Antibody edits against small ribosomal subunit protein bS18

A glutamate on a helix of the target, small ribosomal subunit protein bS18, meets both chains of the starting antibody Fv, through a salt bridge, a hydrogen bond and nonpolar packing. All structures and binding effects described here are computed predictions, and none is an experimental measurement.

Target sequence: MSEQNSRPQNSERPQRSRRPQGGPRRRRKVDYIAANHIEFIDYKNTELLERFISERGKILPRRVTGTSAKNQRKVTTAIKRARIMALLPFVTED

Starting design: VH: QVQLVQSGAEVKKPGSSVKVSCKASGGNFLTQRNHWVRQAPGQGLEWIGRIIALIDSINYNQKFKGRATITADKSTSTAYMELSSLRSEDTAVYYCARTDVRIIRQLAYWGQGTLVTVSS VL: QIQLTQSPSSLSASVGDRVTITCSASSSVSYMWWYQQKPGKAPKAWIYYTSRLQSGVPSRFSGSGSGTDYTLTISSLQPEDFATYYCQQYGFPKYTFGGGTKVEIK

Folding the sequences together gives this model.
Amino acid sequence: MSEQNSRPQNSERPQRSRRPQGGPRRRRKVDYIAANHIEFIDYKNTELLERFISERGKILPRRVTGTSAKNQRKVTTAIKRARIMALLPFVTED
Amino acid sequence: QVQLVQSGAEVKKPGSSVKVSCKASGGNFLTQRNHWVRQAPGQGLEWIGRIIALIDSINYNQKFKGRATITADKSTSTAYMELSSLRSEDTAVYYCARTDVRIIRQLAYWGQGTLVTVSS
Amino acid sequence: QIQLTQSPSSLSASVGDRVTITCSASSSVSYMWWYQQKPGKAPKAWIYYTSRLQSGVPSRFSGSGSGTDYTLTISSLQPEDFATYYCQQYGFPKYTFGGGTKVEIK
Repeated sequence: MSEQNSRPQNSERPQRSRRPQGGPRRRRKVDYIAANHIEFIDYKNTELLERFISERGKILPRRVTGTSAKNQRKVTTAIKRARIMALLPFVTED
Repeated sequence: QVQLVQSGAEVKKPGSSVKVSCKASGGNFLTQRNHWVRQAPGQGLEWIGRIIALIDSINYNQKFKGRATITADKSTSTAYMELSSLRSEDTAVYYCARTDVRIIRQLAYWGQGTLVTVSS
Repeated sequence: QIQLTQSPSSLSASVGDRVTITCSASSSVSYMWWYQQKPGKAPKAWIYYTSRLQSGVPSRFSGSGSGTDYTLTISSLQPEDFATYYCQQYGFPKYTFGGGTKVEIK
């Protein structure tokens, strides 16, 4: 089971050369939610949700996290709710 | 503006416990990450843990799990860190720190520090 | 768990010198944060997201790096830059600090 995730990627200012999608992270991607039998994706579970956002607060795409389409929709909804509650950041820009 | 005011210095004997407080004003105490970091004399910074008070979400540095207890009082906007079974090597300045909502991984605001001295 | 190694642990330099402090991570990280601490005071946020200066930080400071290797540079050292500088990374959910680099004037 990978606990990575959470990475991020990151984009910054877009100046960096783009490396393969590893980030901290060359590995087989597994749907973390399914692998850990998480039945309930709660907007208050910031520890879980932080695995699916970048350092700048963007929601990471499925190809980066290995998340299924179903679980991606659930995670996206929970992150948006957490942003409204000020528990997670909106995307940061310069 | 965010301000973090900590309780005063303490002198403790080995084996006892200490509880340091951090009263916050400004910003959003409930949703921000309230962190504890310590610094032994002449040494660097060491992260102890953090709490998100609104949802009672707590993470600890594994080194302190079992000895540190982090809590928050929402009505007074005060975070607490209690360290038990004190040893001489726990002598340090203990800081509370808080993130900025836009940069949740930066310790943007710091309290003045609380010196805890453990000696027999 | 990621470890951060700062070097040098201390340095002495003259006013006007270019100073470079390095921070090496035991495995790749996405960004680095930096703090300045003066004796007897709490640390201050200094640089975030590797290269962004906190409000109020003089433009002689810069940050750079990627992967495992990050730097903080002071282009022309000033007397008020005496401090210890710490790097910090976040590897969910844990915060890790480097050991610090103390900057002194000759």

That glutamate is Glu50. Target residues have no prefix, while binder residues carry H: for the heavy chain or L: for the light chain, numbered sequentially along each. Every step is compared with the parent sequence, meaning the best design so far.

1. Does the H:I104F/L:Y90R variant bind the target more tightly than the parent sequence? Result: No, predicted binding is essentially unchanged. In CDR-H3, H:Phe104 keeps the isoleucine's contacts with Glu50 and Pro89 and also reaches Ile53 and Glu55. In CDR-L3, L:Arg90 replaces a hydrogen bond to Glu50 with salt bridges to Glu47 and Glu50. The pose shifts, adding packing on Pro89 and Arg56, but H:Asn59 loses its hydrogen bond to Glu47 and L:Phe92 leaves Glu47 and Arg51. Gains and losses may cancel, and neither edit is kept.

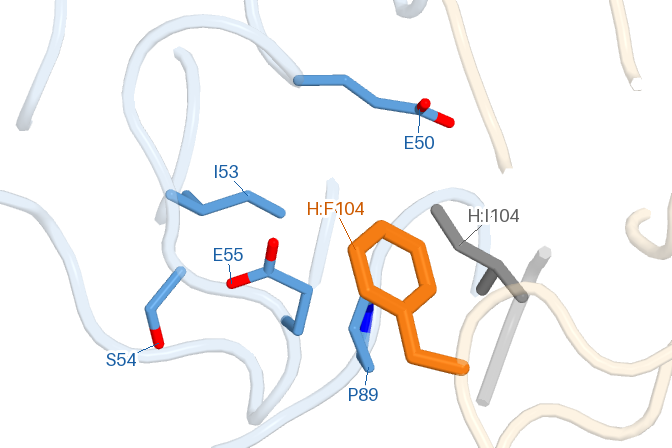
H:I104F is shown with Glu50, Ile53, Glu55 and Pro89, the old side chain in gray, the new in orange and target residues in blue. The close-ups each come from a single predicted structure, whose polar contacts are dashed; a bond that most other predictions lack is treated as absent in the text.

2. Were the binder to carry H:R50N/L:F92H, how would it fare? Result: Likely worse than the parent sequence, which stays. H:Arg50 in CDR-H2 only grazes Thr46, whereas L:Phe92 in CDR-L3 lies against Glu47, Glu50 and Arg51. The variant cannot be placed reliably, so its contacts are unknown. Losing either a positive charge or a nonpolar surface near these glutamates could hurt, and this pair does not separate the two.

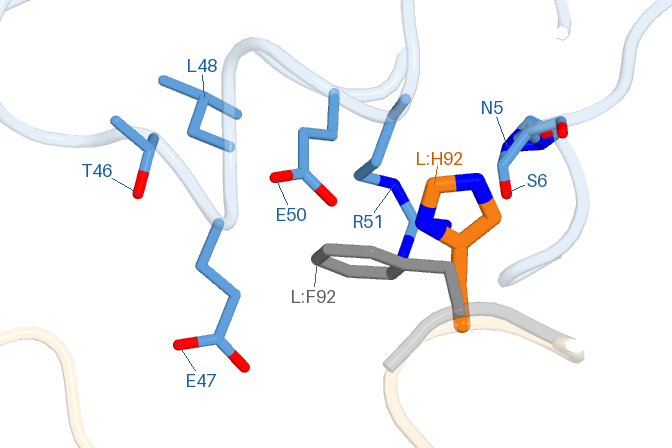
L:F92H is shown near Glu47, Glu50 and Arg51, with the variant laid onto the parent's pose.

3. Can you say whether L:F92W raises binding? Result: It doesn't; computed binding is flat. Tryptophan still rests on Glu47 and Arg51 and adds a hydrogen bond to the Glu47 backbone, but gives up the phenylalanine's packing against Glu50. The larger ring seems to make an even trade, so the edit is set aside.

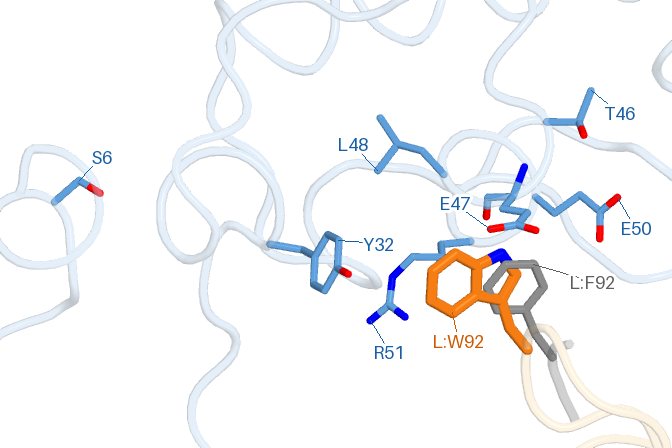
L:F92W is shown with target residues Glu47, Glu50 and Arg51.

4. Does L:R52Y improve binding to the target? Result: No, it is predicted to be roughly neutral. L:Arg52 in CDR-L2 forms a salt bridge with Asp94 but also sits near the like charge of Arg56. With tyrosine the pose shifts, and the ring just brushes Arg56. Removing an attraction together with a repulsion plausibly changes little, and the arginine remains.

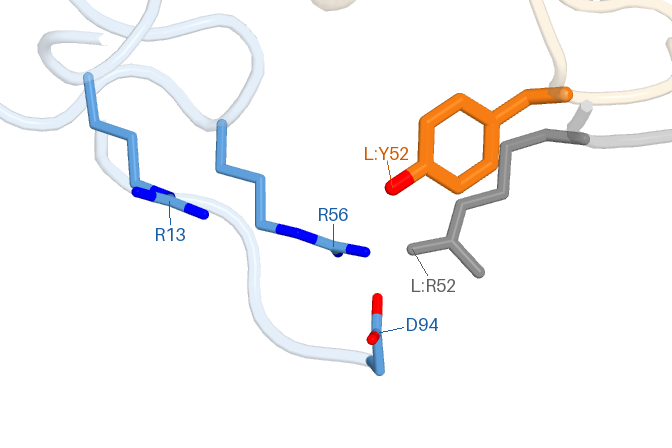
L:R52Y is shown with target residues Arg13, Arg56 and Asp94.

5. Does the H:R50H variant hold the target more tightly than the parent sequence? Result: No; modelled binding is weaker, and the edit is dropped. The arginine's slight contact with Thr46 hardly explains this, and the histidine variant has no dependable pose. Both asparagine and histidine here appear in poorer designs, which suggests that a full positive charge suits the acidic helix nearby.

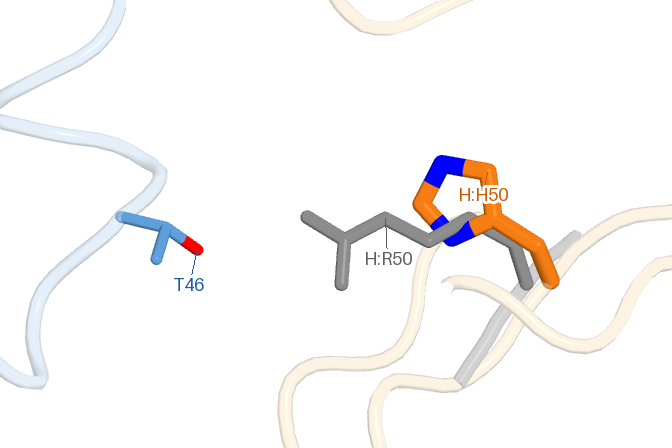
H:R50H is shown beside target residue Thr46.

6. How would a binder carrying H:L54H/L:T50E fare against the target? Result: It is expected to do worse than the parent sequence. H:Leu54 in CDR-H2 skims Met85, and L:Thr50 in CDR-L2 has no lasting contact with the target. One edit makes a nonpolar position more polar and the other adds a negative charge. With the variant's placement uncertain, the contacts identify no cause, and neither edit goes forward.

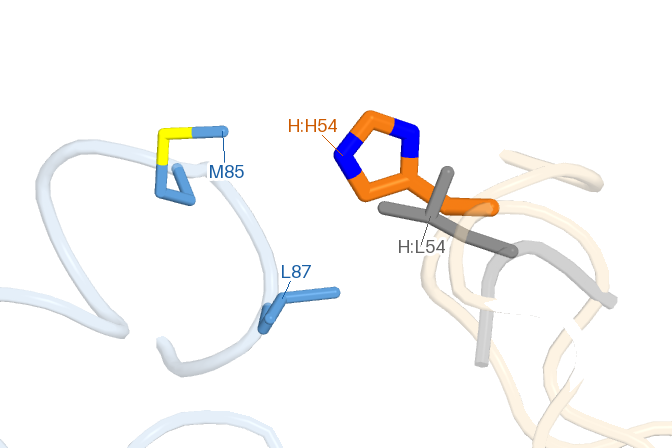
H:L54H is shown with target residues Met85 and Leu87.

7. Would you say that H:N28H raises binding? Result: It doesn't; the prediction is flat. H:Asn28 in CDR-H1 only just reaches Ala86, and histidine makes no consistent contact. A position so far out on the rim probably has little to lose, and the parent sequence stands.

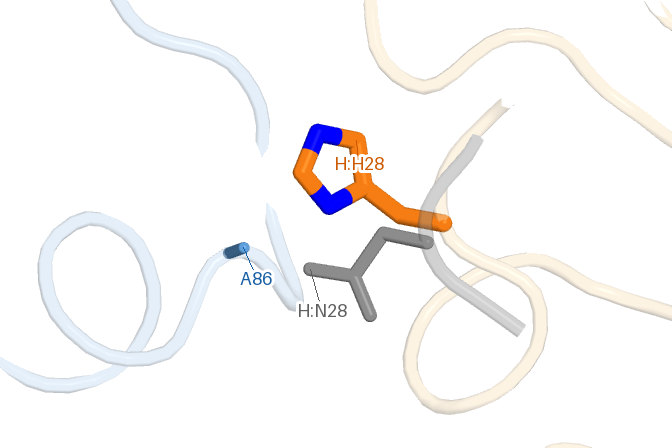
H:N28H is shown beside target residue Ala86.

8. Does H:R33L improve binding? Result: No, it makes predicted binding far worse. H:Arg33 in CDR-H1 forms a salt bridge with Glu50 and a hydrogen bond to the Leu87 backbone, engaging a helix and a loop at once. A leucine side chain can supply neither interaction, and no trustworthy pose emerges for the variant. The arginine appears to be an anchor and is retained.

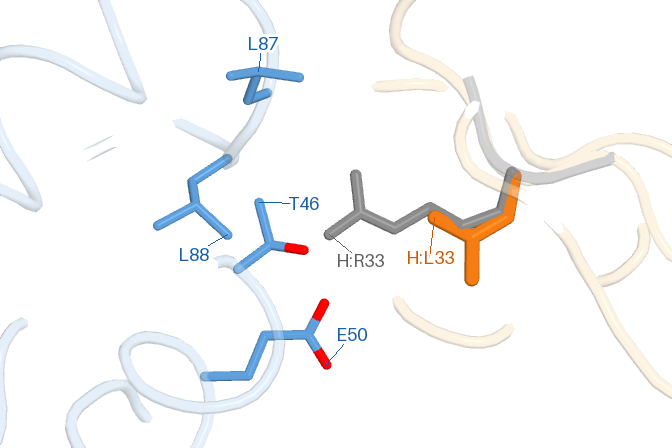
H:R33L is shown near Thr46, Glu50, Leu87 and Leu88, with the variant laid onto the parent's pose.

9. Does the L:F92I variant bind more tightly than the parent sequence? Result: Yes, it is predicted to bind more tightly. Isoleucine covers Glu47, Glu50 and Arg51 as phenylalanine does, and nearby L:Tyr90 now packs against Glu50. Since tryptophan brings no gain, a compact, branched side chain may fit this helical surface better than a broad ring and let its neighbor settle. L:F92I enters the parent sequence.

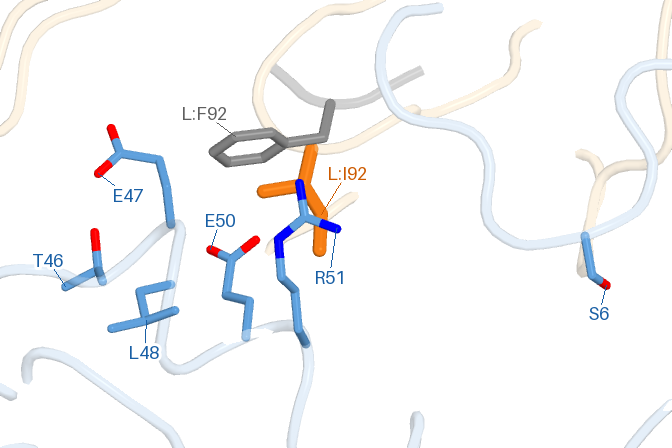
L:F92I is shown with target residues Glu47, Glu50 and Arg51.

10. Were the binder to carry H:T31S/L:Y31S, how would it compare? Result: Likely better than the parent sequence, and both edits are carried forward. In CDR-H1, H:Ser31 keeps the threonine's packing and backbone hydrogen bond at Ala86 but loses touch with Leu87. In CDR-L1, L:Ser31 hydrogen-bonds to Glu55, where tyrosine only packs, and a small hydroxyl is a natural partner for a carboxylate. Ala86 also gains a hydrogen bond from H:Gln32 to its backbone and packing from H:Val101. This step alone cannot assign the credit to either serine.

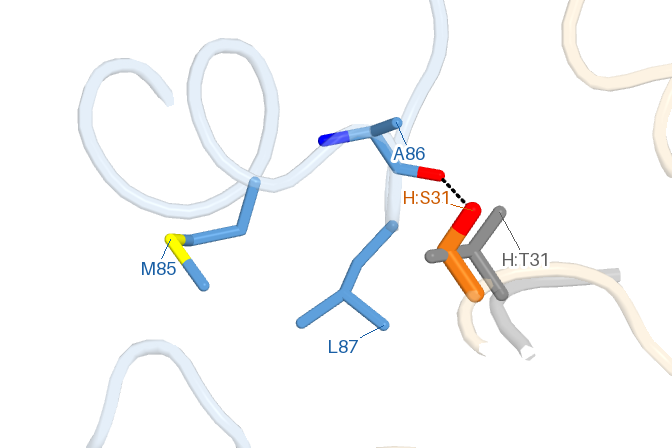
H:T31S is shown with target residues Met85, Ala86 and Leu87.

11. Can you say whether L:Y95F raises binding? Result: It does, according to the prediction. The edit removes a hydroxyl in CDR-L3, yet neither ring is in stable contact with the target, and L:Pro93 even loses its packing on Glu47. The contacts do not explain the gain. L:Y95F joins the parent sequence.

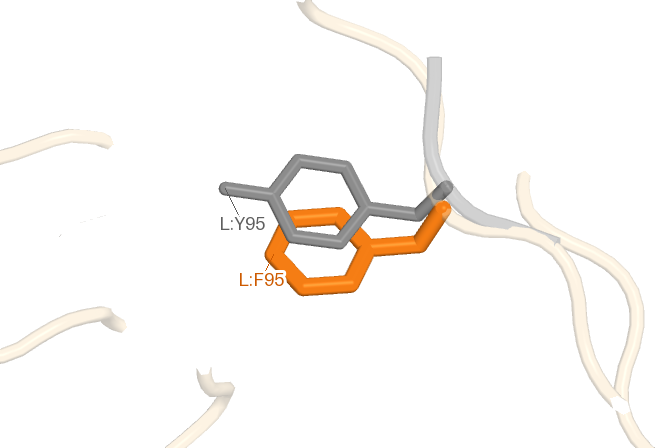
L:Y95F is shown with the old binder laid onto the new pose and no target residue close enough to draw.

12. Does H:I55V improve binding to the target? Result: No, the computed effect is roughly neutral. Valine at this CDR-H2 position sits against Lys44 and Leu87 just as isoleucine does, while H:Ile52 picks up contact with Thr46. Either branched nonpolar side chain seems sufficient, and isoleucine stays.

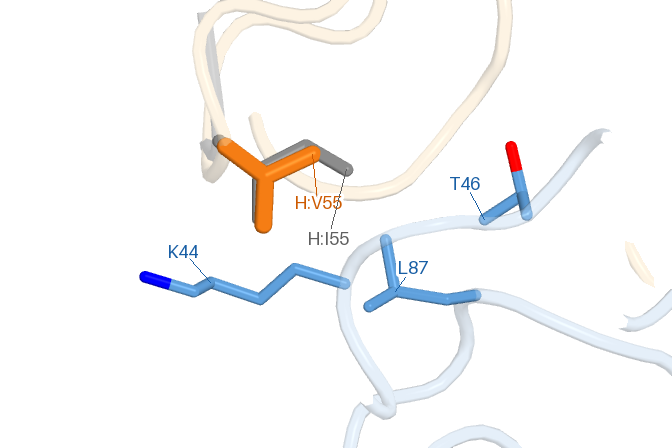
H:I55V is shown with target residues Lys44, Thr46 and Leu87.

13. Does the H:S31T variant bind more tightly than the parent sequence? Result: No, modelled binding is essentially unchanged, so serine is kept. Threonine preserves the interactions with Ala86 and regains Leu87, and the backbone of H:Arg102 adds a hydrogen bond to Thr92. Because undoing this half of step 10 makes little difference, L:Y31S is the likelier source of that gain.

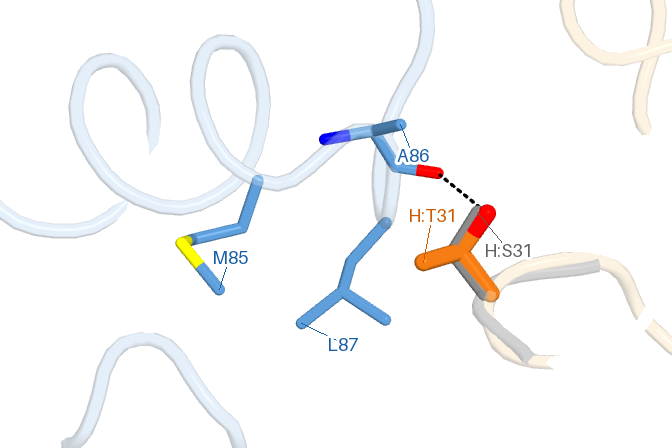
H:S31T is shown with target residues Met85, Ala86 and Leu87.

14. How would the binder fare with H:S31Y? Result: It is expected to do worse than the parent sequence. Tyrosine lies against Met85 and Ala86, but the hydrogen bonds to the Ala86 backbone from both H:Ser31 and H:Gln32 disappear. Serine and threonine each hold a hydroxyl close to the main chain, and ring packing apparently cannot replace that short polar reach. The edit is not kept.

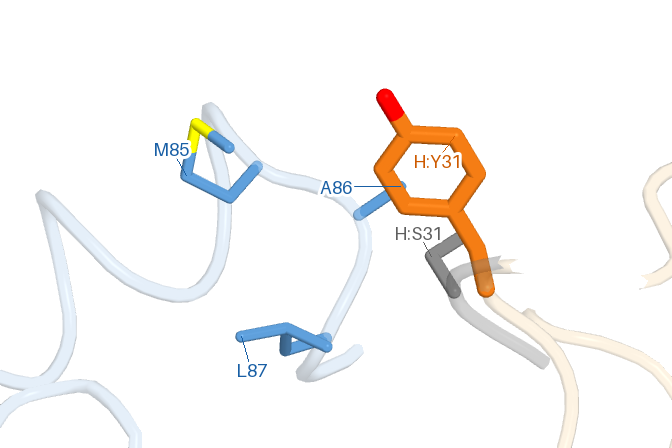
H:S31Y is shown with target residues Met85, Ala86 and Leu87.

15. Would you say that H:R102K raises binding? Result: It doesn't; predicted binding is flat. H:Arg102 in CDR-H3 makes glancing contact with Pro89 and Thr92, and lysine with Pro89 alone. The charge is conserved and little contact is at stake, which probably accounts for the tie. The parent sequence is unchanged.

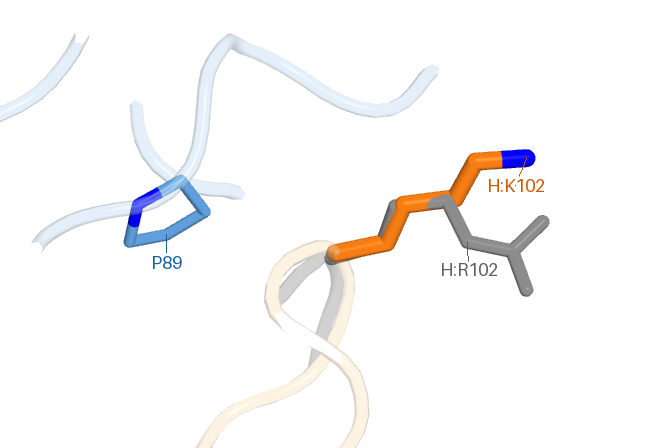
H:R102K is shown beside target residue Pro89.

The best design overall is the one from step 11, carrying H:T31S/L:Y31S/L:F92I/L:Y95F. It is predicted to bind far better than the starting design, and its interface is modelled with moderate confidence.

Final design: VH: QVQLVQSGAEVKKPGSSVKVSCKASGGNFLSQRNHWVRQAPGQGLEWIGRIIALIDSINYNQKFKGRATITADKSTSTAYMELSSLRSEDTAVYYCARTDVRIIRQLAYWGQGTLVTVSS VL: QIQLTQSPSSLSASVGDRVTITCSASSSVSSMWWYQQKPGKAPKAWIYYTSRLQSGVPSRFSGSGSGTDYTLTISSLQPEDFATYYCQQYGIPKFTFGGGTKVEIK

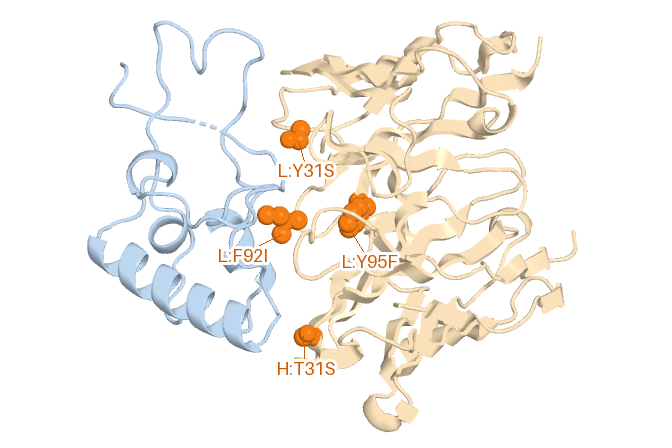
The whole final complex is shown with the target in pale blue, the binder in pale orange and the side chains that differ from the start as orange spheres.

What, then, does this target want from a binder? At the acidic helix, the predictions favor arginines: H:Arg33 for Glu50, and H:Arg50, which forms a salt bridge with Glu47 in the final complex. Around them they favor compact nonpolar packing from L:Ile92, with L:Tyr90 hydrogen-bonding to Glu50 and H:Ile104 spanning Glu50 and Pro89.

At the target's loops, the predictions favor small hydroxyl side chains: serine or threonine at H:31 for the Ala86 backbone, and probably serine at L:31 for Glu55. Isoleucine or valine serves at H:55 against Lys44 and Leu87, and phenylalanine is preferred to tyrosine at L:95 for reasons the contacts leave open. The predictions argue against giving up either helix-facing arginine, putting a bulky ring at H:31, or combining H:L54H with L:T50E.